The target is a bacterial protein containing a GspE N-terminal domain, of the kind found in type II secretion systems. The sequence here may cover just one domain, and the binder is a nanobody.

Target sequence: MAIEEYEKRFGAIAVEQGYISLEQLLEAMKVQVTEDIEQKKHRPIGQILFELGYMSDSQIEEVLDLVVPKNG

Starting nanobody: EVQLQASGGGFVQPGGSLRLSCAASGSILFYLAIGWFRQAPGKEREFVSAISTGRKGRSYYADSVKGRFTISRDNSKNTVYLQMNSLRAEDTATYYCAPYYFDYDTTEYDYWGQGTQVTVSS

In silico complex, binder last:
């Protein structure tokens, strides 16, 4: 399963905001890739970070607001 | 994987109204946005409206429906709604809801599920 451009941007913004460390992001990405390969399913990176306990609902909502492209 | 089910379609006269529902089997919080799309027979599927899932909950509309349709969401029910007013014959289509990613490239939005039929005719 390919990692989507928006999820990479989500992760980068979450680290920039101080909500997670790069190491926590990489851990979540490893979980995501493992699930894609072994279970042939794909959970969004924000869901994995939430379920690992690294991000709250409120933090996820804030990052999603920053990821949404400004249409041009 | 969240499943999205569109419902609320029906038969209505021109100028009438319908409210569509998109019920999710789980939390929609983790998706960038939920969108409505429609497809009339013999035509390509087209974007209708979307609402982002973040705190601000931004709403987006195709020009053809702007001012007539209103999108909203209820996170407690994991449901997105499309209020369709001032309906016209050209709004006749099967309506679908799905995760929406704007300009981002993604391979995960391929399942459309069952749509709900909206027919606008006298």
């Amino acid at each position: 399963m390919a990692i989507e451009e928006y999820e990479k941007r989500f992760g980068a913004i979450a680290v920039e905001q101080g909500y997670i460390s790069l190491e926590q992001l990489l851990e979540a990405m490893k979980v995501q890739v493992t699930e894609d390969i072994e279970q042939k399913k794909h959970r969004p990176i924000g869901q994995i970070l939430f379920e690992l306990g690294y991000m709250s609902d409120s933090q996820i909502e804030e990052v999603l607001d920053l990821v949404v492209p400004k249409n041009g | 994987e969240v499943q999205l089910q569109a419902s609320g379609g029906g038969f209505v006269q021109p100028g009438g109204s319908l409210r569509l529902s998109c019920a999710a089997s789980g939390s929609i919080l983790f998706y960038l946005a939920i969108g409505w799309f429609r497809q009339a027979p013999g035509k390509e599927r087209e974007f209708v409206s979307a609402i982002s899932t973040g705190r601000k909950g931004r709403s987006y509309y195709a020009d053809s429906v702007k001012g007539r349709f209103t999108i909203s969401r209820d996170n407690s029910k994991n449901t997105v709604y499309l209020q369709m007013n001032s309906l016209r014959a050209e709004d006749t289509a099967t309506y679908y809801c799905a995760p929406y990613y704007f300009d981002y490239d993604t391979t995960e939005y391929d399942y459309w599920g069952q749509g709900t039929q909206v027919t606008v005719s006298s």

The site combines the target's first helix around Y6, a largely nonpolar patch at P44, Q47 and F50, an acidic helix face from D57 to D65, and the hydrophobic stretch V67, V68 and P69. Initially, CDR1 covers the patch and its neighbors, CDR2 meets the acidic face, and CDR3 lies across the first helix and the hydrophobic stretch. Numbering is sequential along each chain, with no antibody scheme.

All structures and binding outcomes here are computed, and none comes from an assay. Each mutant is built on and compared with the incumbent, the best design so far.

## Mutant 1: F102H

F102H in CDR3 is disfavored by the calculation. The phenylalanine rests against target V68 and P69, whereas the histidine mutant cannot be placed reliably, so its contacts are unknown. A polar ring is plausibly a poorer partner for these nonpolar residues.

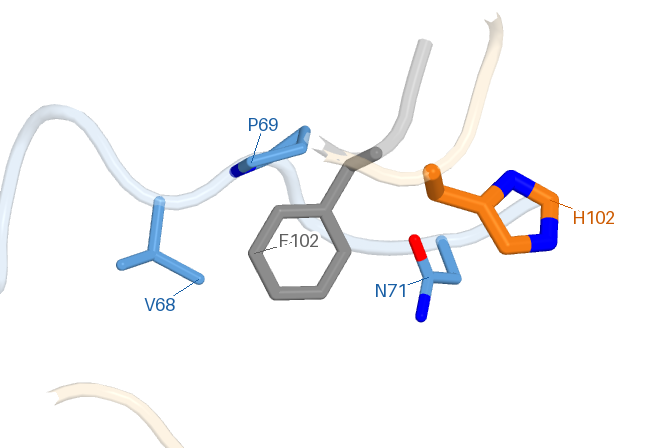
F102H is overlaid on the earlier pose near target V68, P69 and N71, with the old side chain gray, the new one orange and target residues blue. Here and below, any dashes link polar atoms that lie close in one sampled model; the discussion ignores those that don't recur across predictions.

## Mutant 2: L29A and G54N

This pair is predicted to destabilize the complex. In CDR1, L29 lies against target D57, I60 and E61, but alanine only grazes L64. In CDR2, N54 gains a hydrogen bond to target D65, while binder R55 and K56 lose their backbone bonds to it. Either the smaller side chain or the disturbed loop could be responsible.

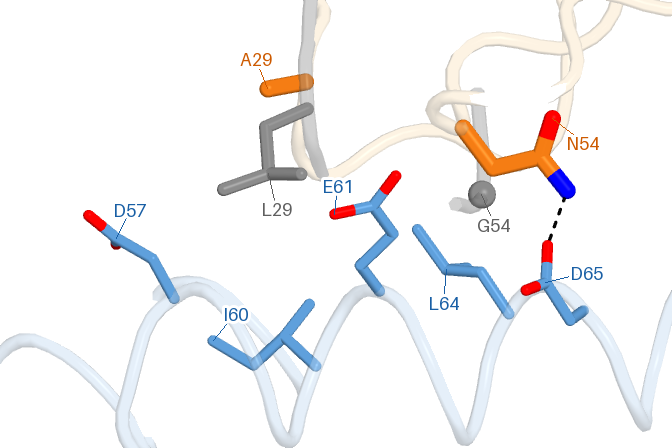
L29A and G54N are shown with target D57, I60, E61, L64 and D65.

## Mutant 3: L29H

The calculation favors L29H, which becomes the incumbent. Histidine keeps contact with target D57 and E61 and adds a hydrogen bond to D57. A ring that can donate a hydrogen bond probably suits these acids better than leucine does. Elsewhere, binder D103 gains a backbone bond with target M1, which may contribute.

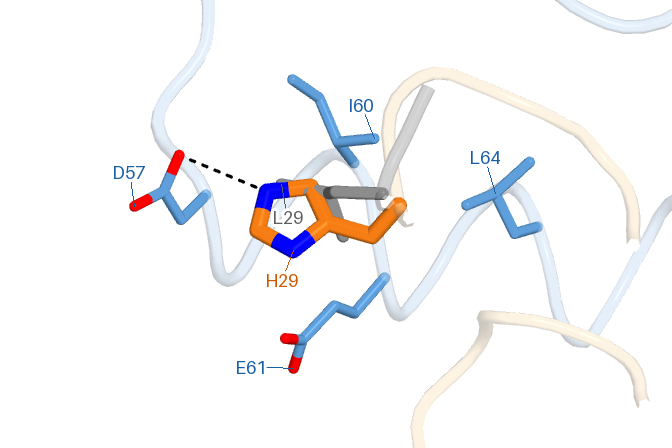
L29H is shown with target D57, I60, E61 and L64.

## Mutant 4: Y101E

Y101E in CDR3 is predicted to destabilize the complex. Tyrosine contacts target I3 and Y6; glutamate keeps only Y6 and brings a negative charge close to target E4. Binder D103 also loses its bond to target M1. Lost aromatic packing is a likely cause, perhaps compounded by repulsion.

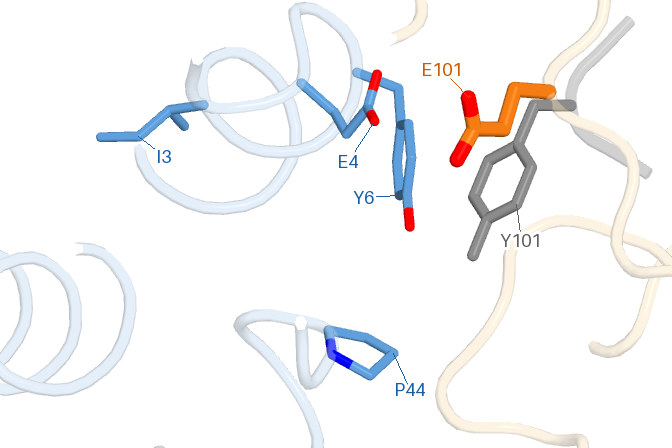
Y101E is shown with target I3, E4, Y6 and P44.

## Mutant 5: Y104A

The calculation is essentially indifferent to Y104A in CDR3, and the incumbent stays. Tyrosine touches target M1, I3, E5 and Y6, while alanine reaches A2 and I3. The loop's backbone bonds to M1 disappear, but binder F30 and F102 pick up contacts, which may compensate.

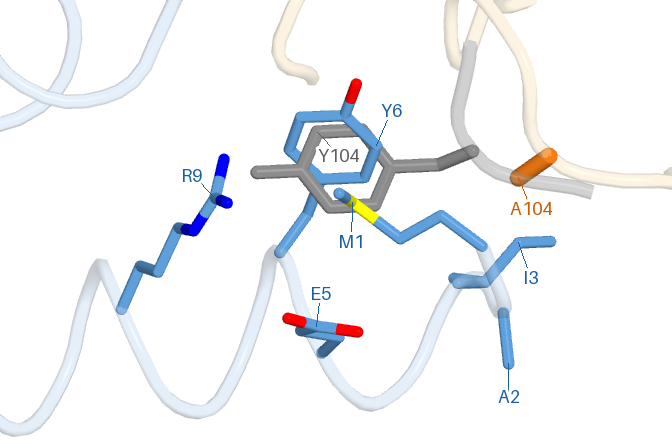
Y104A is shown with target M1, A2, I3, E5, Y6 and R9.

## Mutant 6: Y31H

Y31H in CDR1 is predicted to stabilize the complex and joins L29H in the incumbent. Both rings sit against target P44, a familiar pairing of an aromatic side chain with proline. Binder framework residue Y60 gains contact with target N71, but nothing at the mutated position clearly explains the improvement.

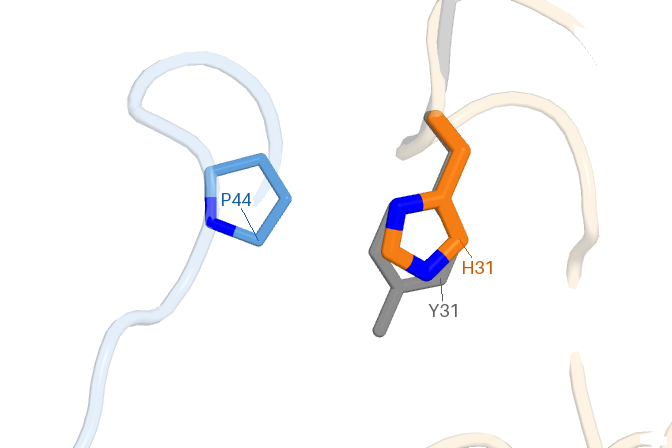
Y31H is shown beside target P44.

## Mutant 7: Y104F

Y104F is strongly disfavored by the calculation. Where tyrosine touches target M1, I3, E5 and Y6, phenylalanine holds no consistent contact. The missing hydroxyl is an inadequate explanation, since alanine lacks it too and is tolerated in the previous incumbent. The loop may settle differently around each replacement.

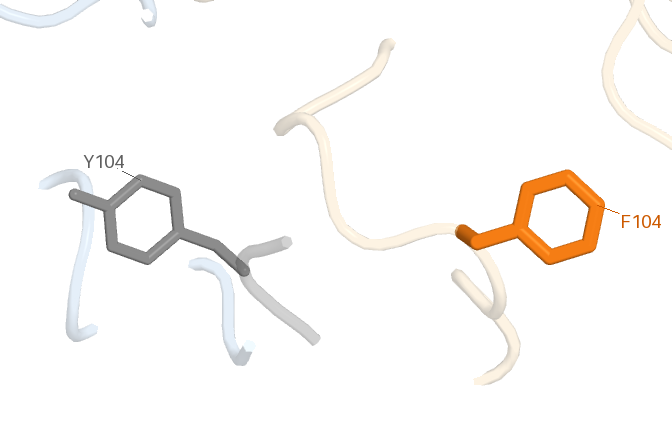
Y104F is shown with the old binder overlaid on the new pose and no target residue near enough to draw.

## Mutant 8: F30L and G57Y

Together, these mutations are predicted to destabilize the complex greatly, and the mutant's pose is uncertain. In the incumbent, CDR1's F30 nestles against target Q47, F50 and I60, and CDR2's G57 just brushes target D65. Leucine may cover the patch poorly, or tyrosine may disturb a loop that needs glycine's flexibility; the pair cannot tell us which.

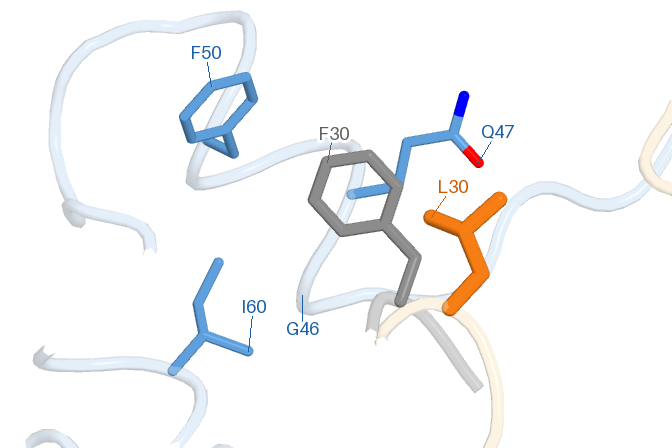
F30L is shown with target G46, Q47, F50 and I60.

## Mutant 9: L32Y

The calculation heavily disfavors L32Y in CDR1. Leucine fits among target Y6, V67 and V68. Tyrosine gives up V68, reaches E7, F10 and L64, and hydrogen bonds to E7. However, binder H29 loses contact with target D57, and binder Y101 with target Y6. The larger ring seems to make its new contacts at its neighbors' expense.

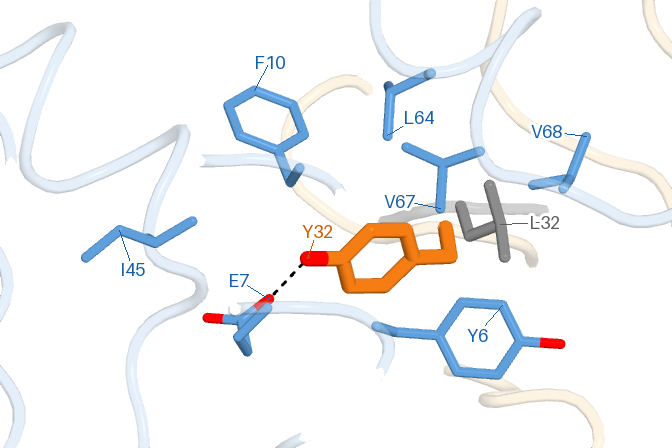
L32Y is shown with target Y6, E7, F10, I45, L64, V67 and V68.

## Mutant 10: D103L and D105Q

A large destabilization is predicted for this CDR3 pair. Both aspartates bond through their backbones to the backbone of target M1, whereas the replacements merely skim A2. Side chains can influence such bonds by shaping the loop, which may be the aspartates' role, though their separate contributions are unresolved.

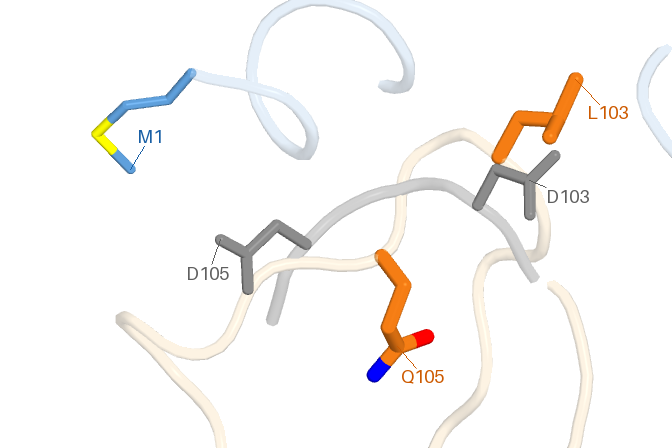
D103L and D105Q are shown near target M1.

## Mutant 11: S52D

S52D in CDR2 is disfavored by the calculation. Aspartate keeps serine's contact with target V68 but places a negative charge near target D65. Binder Y60 also loses its hydrogen bond to the backbone of target P69. A small neutral residue appears better suited to this spot between an acid and a valine.

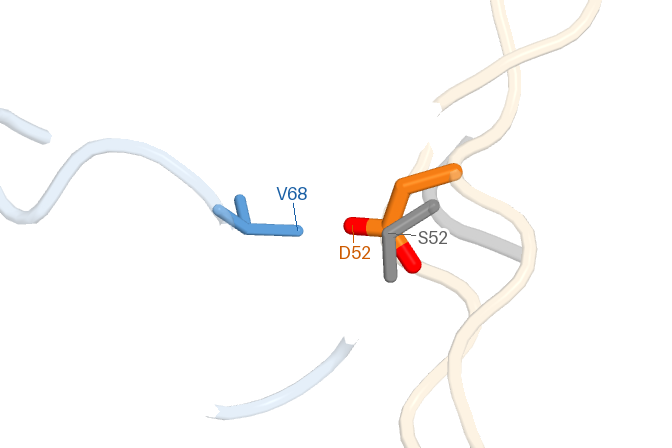
S52D is shown beside target V68.

## Mutant 12: F102Y

F102Y is predicted to destabilize the complex substantially. The ring still meets target V68 and P69, although binder H29 loses contact with target D57 and I60. As with histidine, added polarity may be unwelcome here, but the local contacts do not account for so large a penalty.

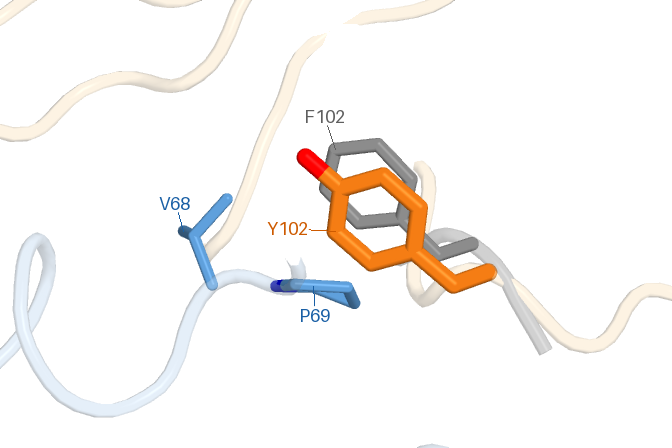
F102Y is shown with target V68 and P69.

## Mutant 13: R55S and T106G

The calculation strongly disfavors this combination. CDR2's R55 forms salt bridges with target E61 and E62 and a hydrogen bond to S58. Serine loses these, bonding only to D65. In CDR3, glycine gives up T106's contact with target I3, and binder Y104 leaves target E5 and Y6. Lost positive charge, a looser CDR3 or both could be to blame.

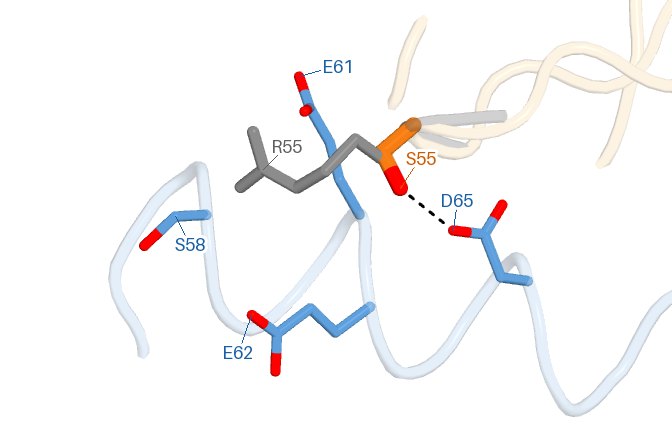
R55S is shown with target S58, E61, E62 and D65.

## Mutant 14: F102L

F102L, too, is predicted to be highly destabilizing. Leucine still touches target V68 and P69, but binder S52 and Y60 lose contact with V68, and Y60 loses its bond to P69. Hydrophobicity alone is apparently insufficient: all the substitutions here point to a need for phenylalanine's flat, nonpolar ring.

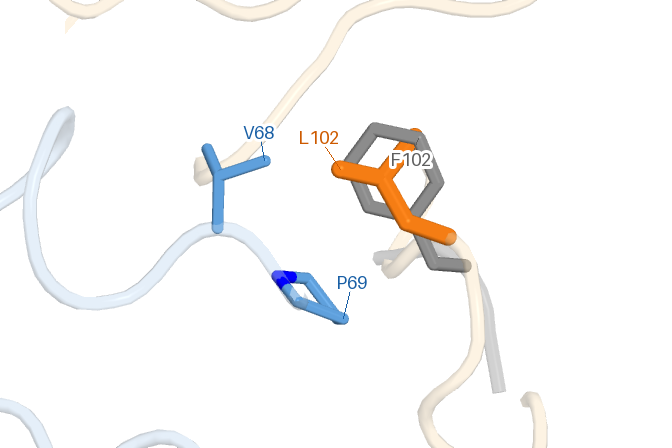
F102L is shown with target V68 and P69.

## Mutant 15: Y101N

Y101N is sharply disfavored by the calculation. Tyrosine's packing against target I3 and Y6 gives way to glancing contact with M1 and I3. Asparagine is neutral, so this result suggests that losing the large ring is costly even without glutamate's repulsion.

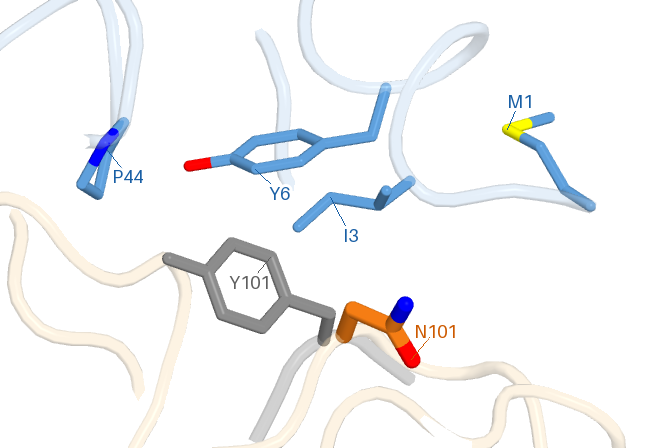
Y101N is shown with target M1, I3, Y6 and P44.

## Mutant 16: D103W

For D103W, the prediction is a much less stable complex. Tryptophan lies against target E5, Y6 and R9, but the backbone bond to M1 is gone and binder Y104 loses contact with target Y6. Together with the earlier pair containing D103L, this suggests that hydrophobic bulk here upsets the loop's fit.

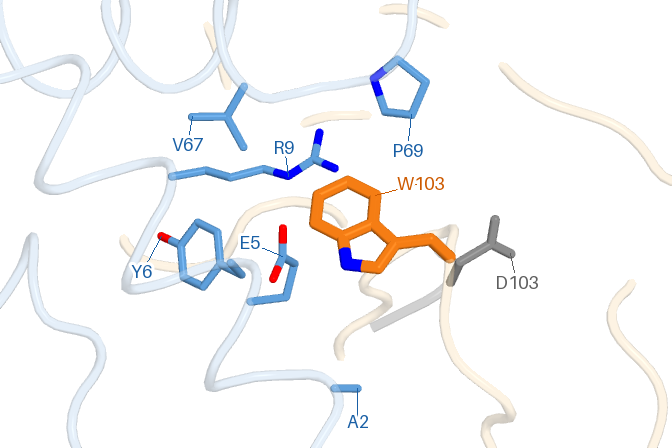
D103W is shown with target A2, E5, Y6, R9, V67 and P69.

## Mutant 17: S52Y and Y101K

These mutations are strongly disfavored by the calculation, which finds no dependable pose. They replace the serine against target V68 and the tyrosine against target I3 and Y6. Crowding at binder position 52 and loss of the ring at 101 would each fit earlier results, but neither is isolated here.

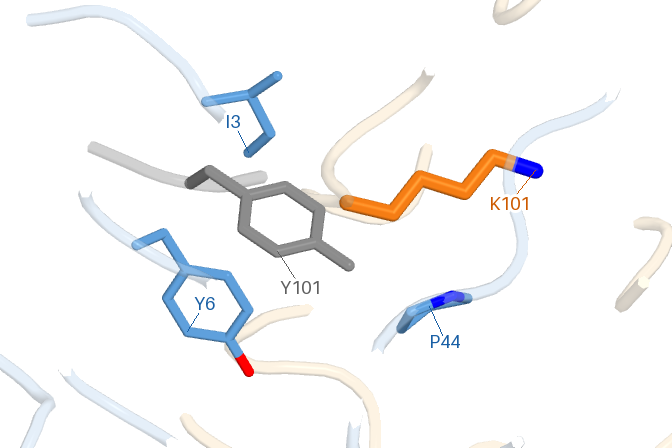
Y101K is overlaid on the earlier pose near target I3, Y6 and P44.

## Mutant 18: T53N and R55K

This CDR2 pair is predicted to stabilize the complex and becomes the incumbent. N53, like threonine, only brushes target E61 and L64. K55 loses arginine's salt bridges and its bond to target S58, keeps the backbone bond to D65, and adds one to the backbone of E61. The salt bridges thus appear dispensable. A better backbone fit with the positive charge retained may explain the gain, but neither mutation can be credited alone.

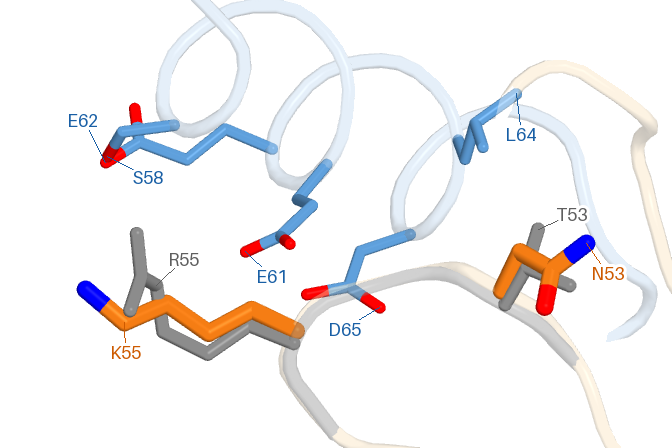
T53N and R55K are shown with target S58, E61, E62, L64 and D65.

## What the target wants

The best design carries L29H, Y31H, T53N and R55K. The calculation strongly favors it over the starting nanobody and models its interface with confidence.

Final nanobody: EVQLQASGGGFVQPGGSLRLSCAASGSIHFHLAIGWFRQAPGKEREFVSAISNGKKGRSYYADSVKGRFTISRDNSKNTVYLQMNSLRAEDTATYYCAPYYFDYDTTEYDYWGQGTQVTVSS

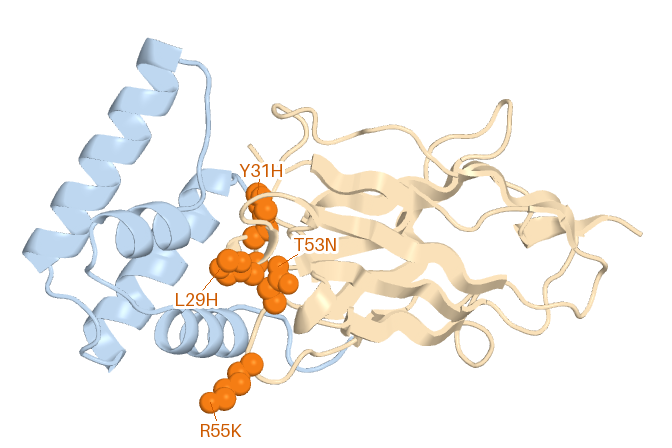
The final complex is shown with the target pale blue, the binder pale orange and side chains that differ from the start as orange spheres.

On the nonpolar surfaces, the predictions favor closely matched shapes: binder L32 among target Y6, V67 and V68, binder Y101 against target I3 and Y6, and binder F102 against target V68 and P69. Binder F30 covers target Q47, F50 and I60, though it is never varied alone. Histidine is preferred to tyrosine at binder position 31, beside target P44.

Along the acidic helix, the predictions favor hydrogen bond donors: binder H29 toward target D57, and the backbone of binder K55 and K56 toward target D65, with N53 alongside and a small, neutral S52. They also favor keeping binder D103 and D105, whose backbones pair with target M1. Binder Y104 can become alanine with little predicted effect, but phenylalanine is costly.

The predictions argue against new acids near target E4 or D65, extra bulk at binder positions 32 and 103, and even conservative swaps at 102. Added contacts at one position can accompany a less stable predicted complex, so check what each mutation does to the rest of the interface.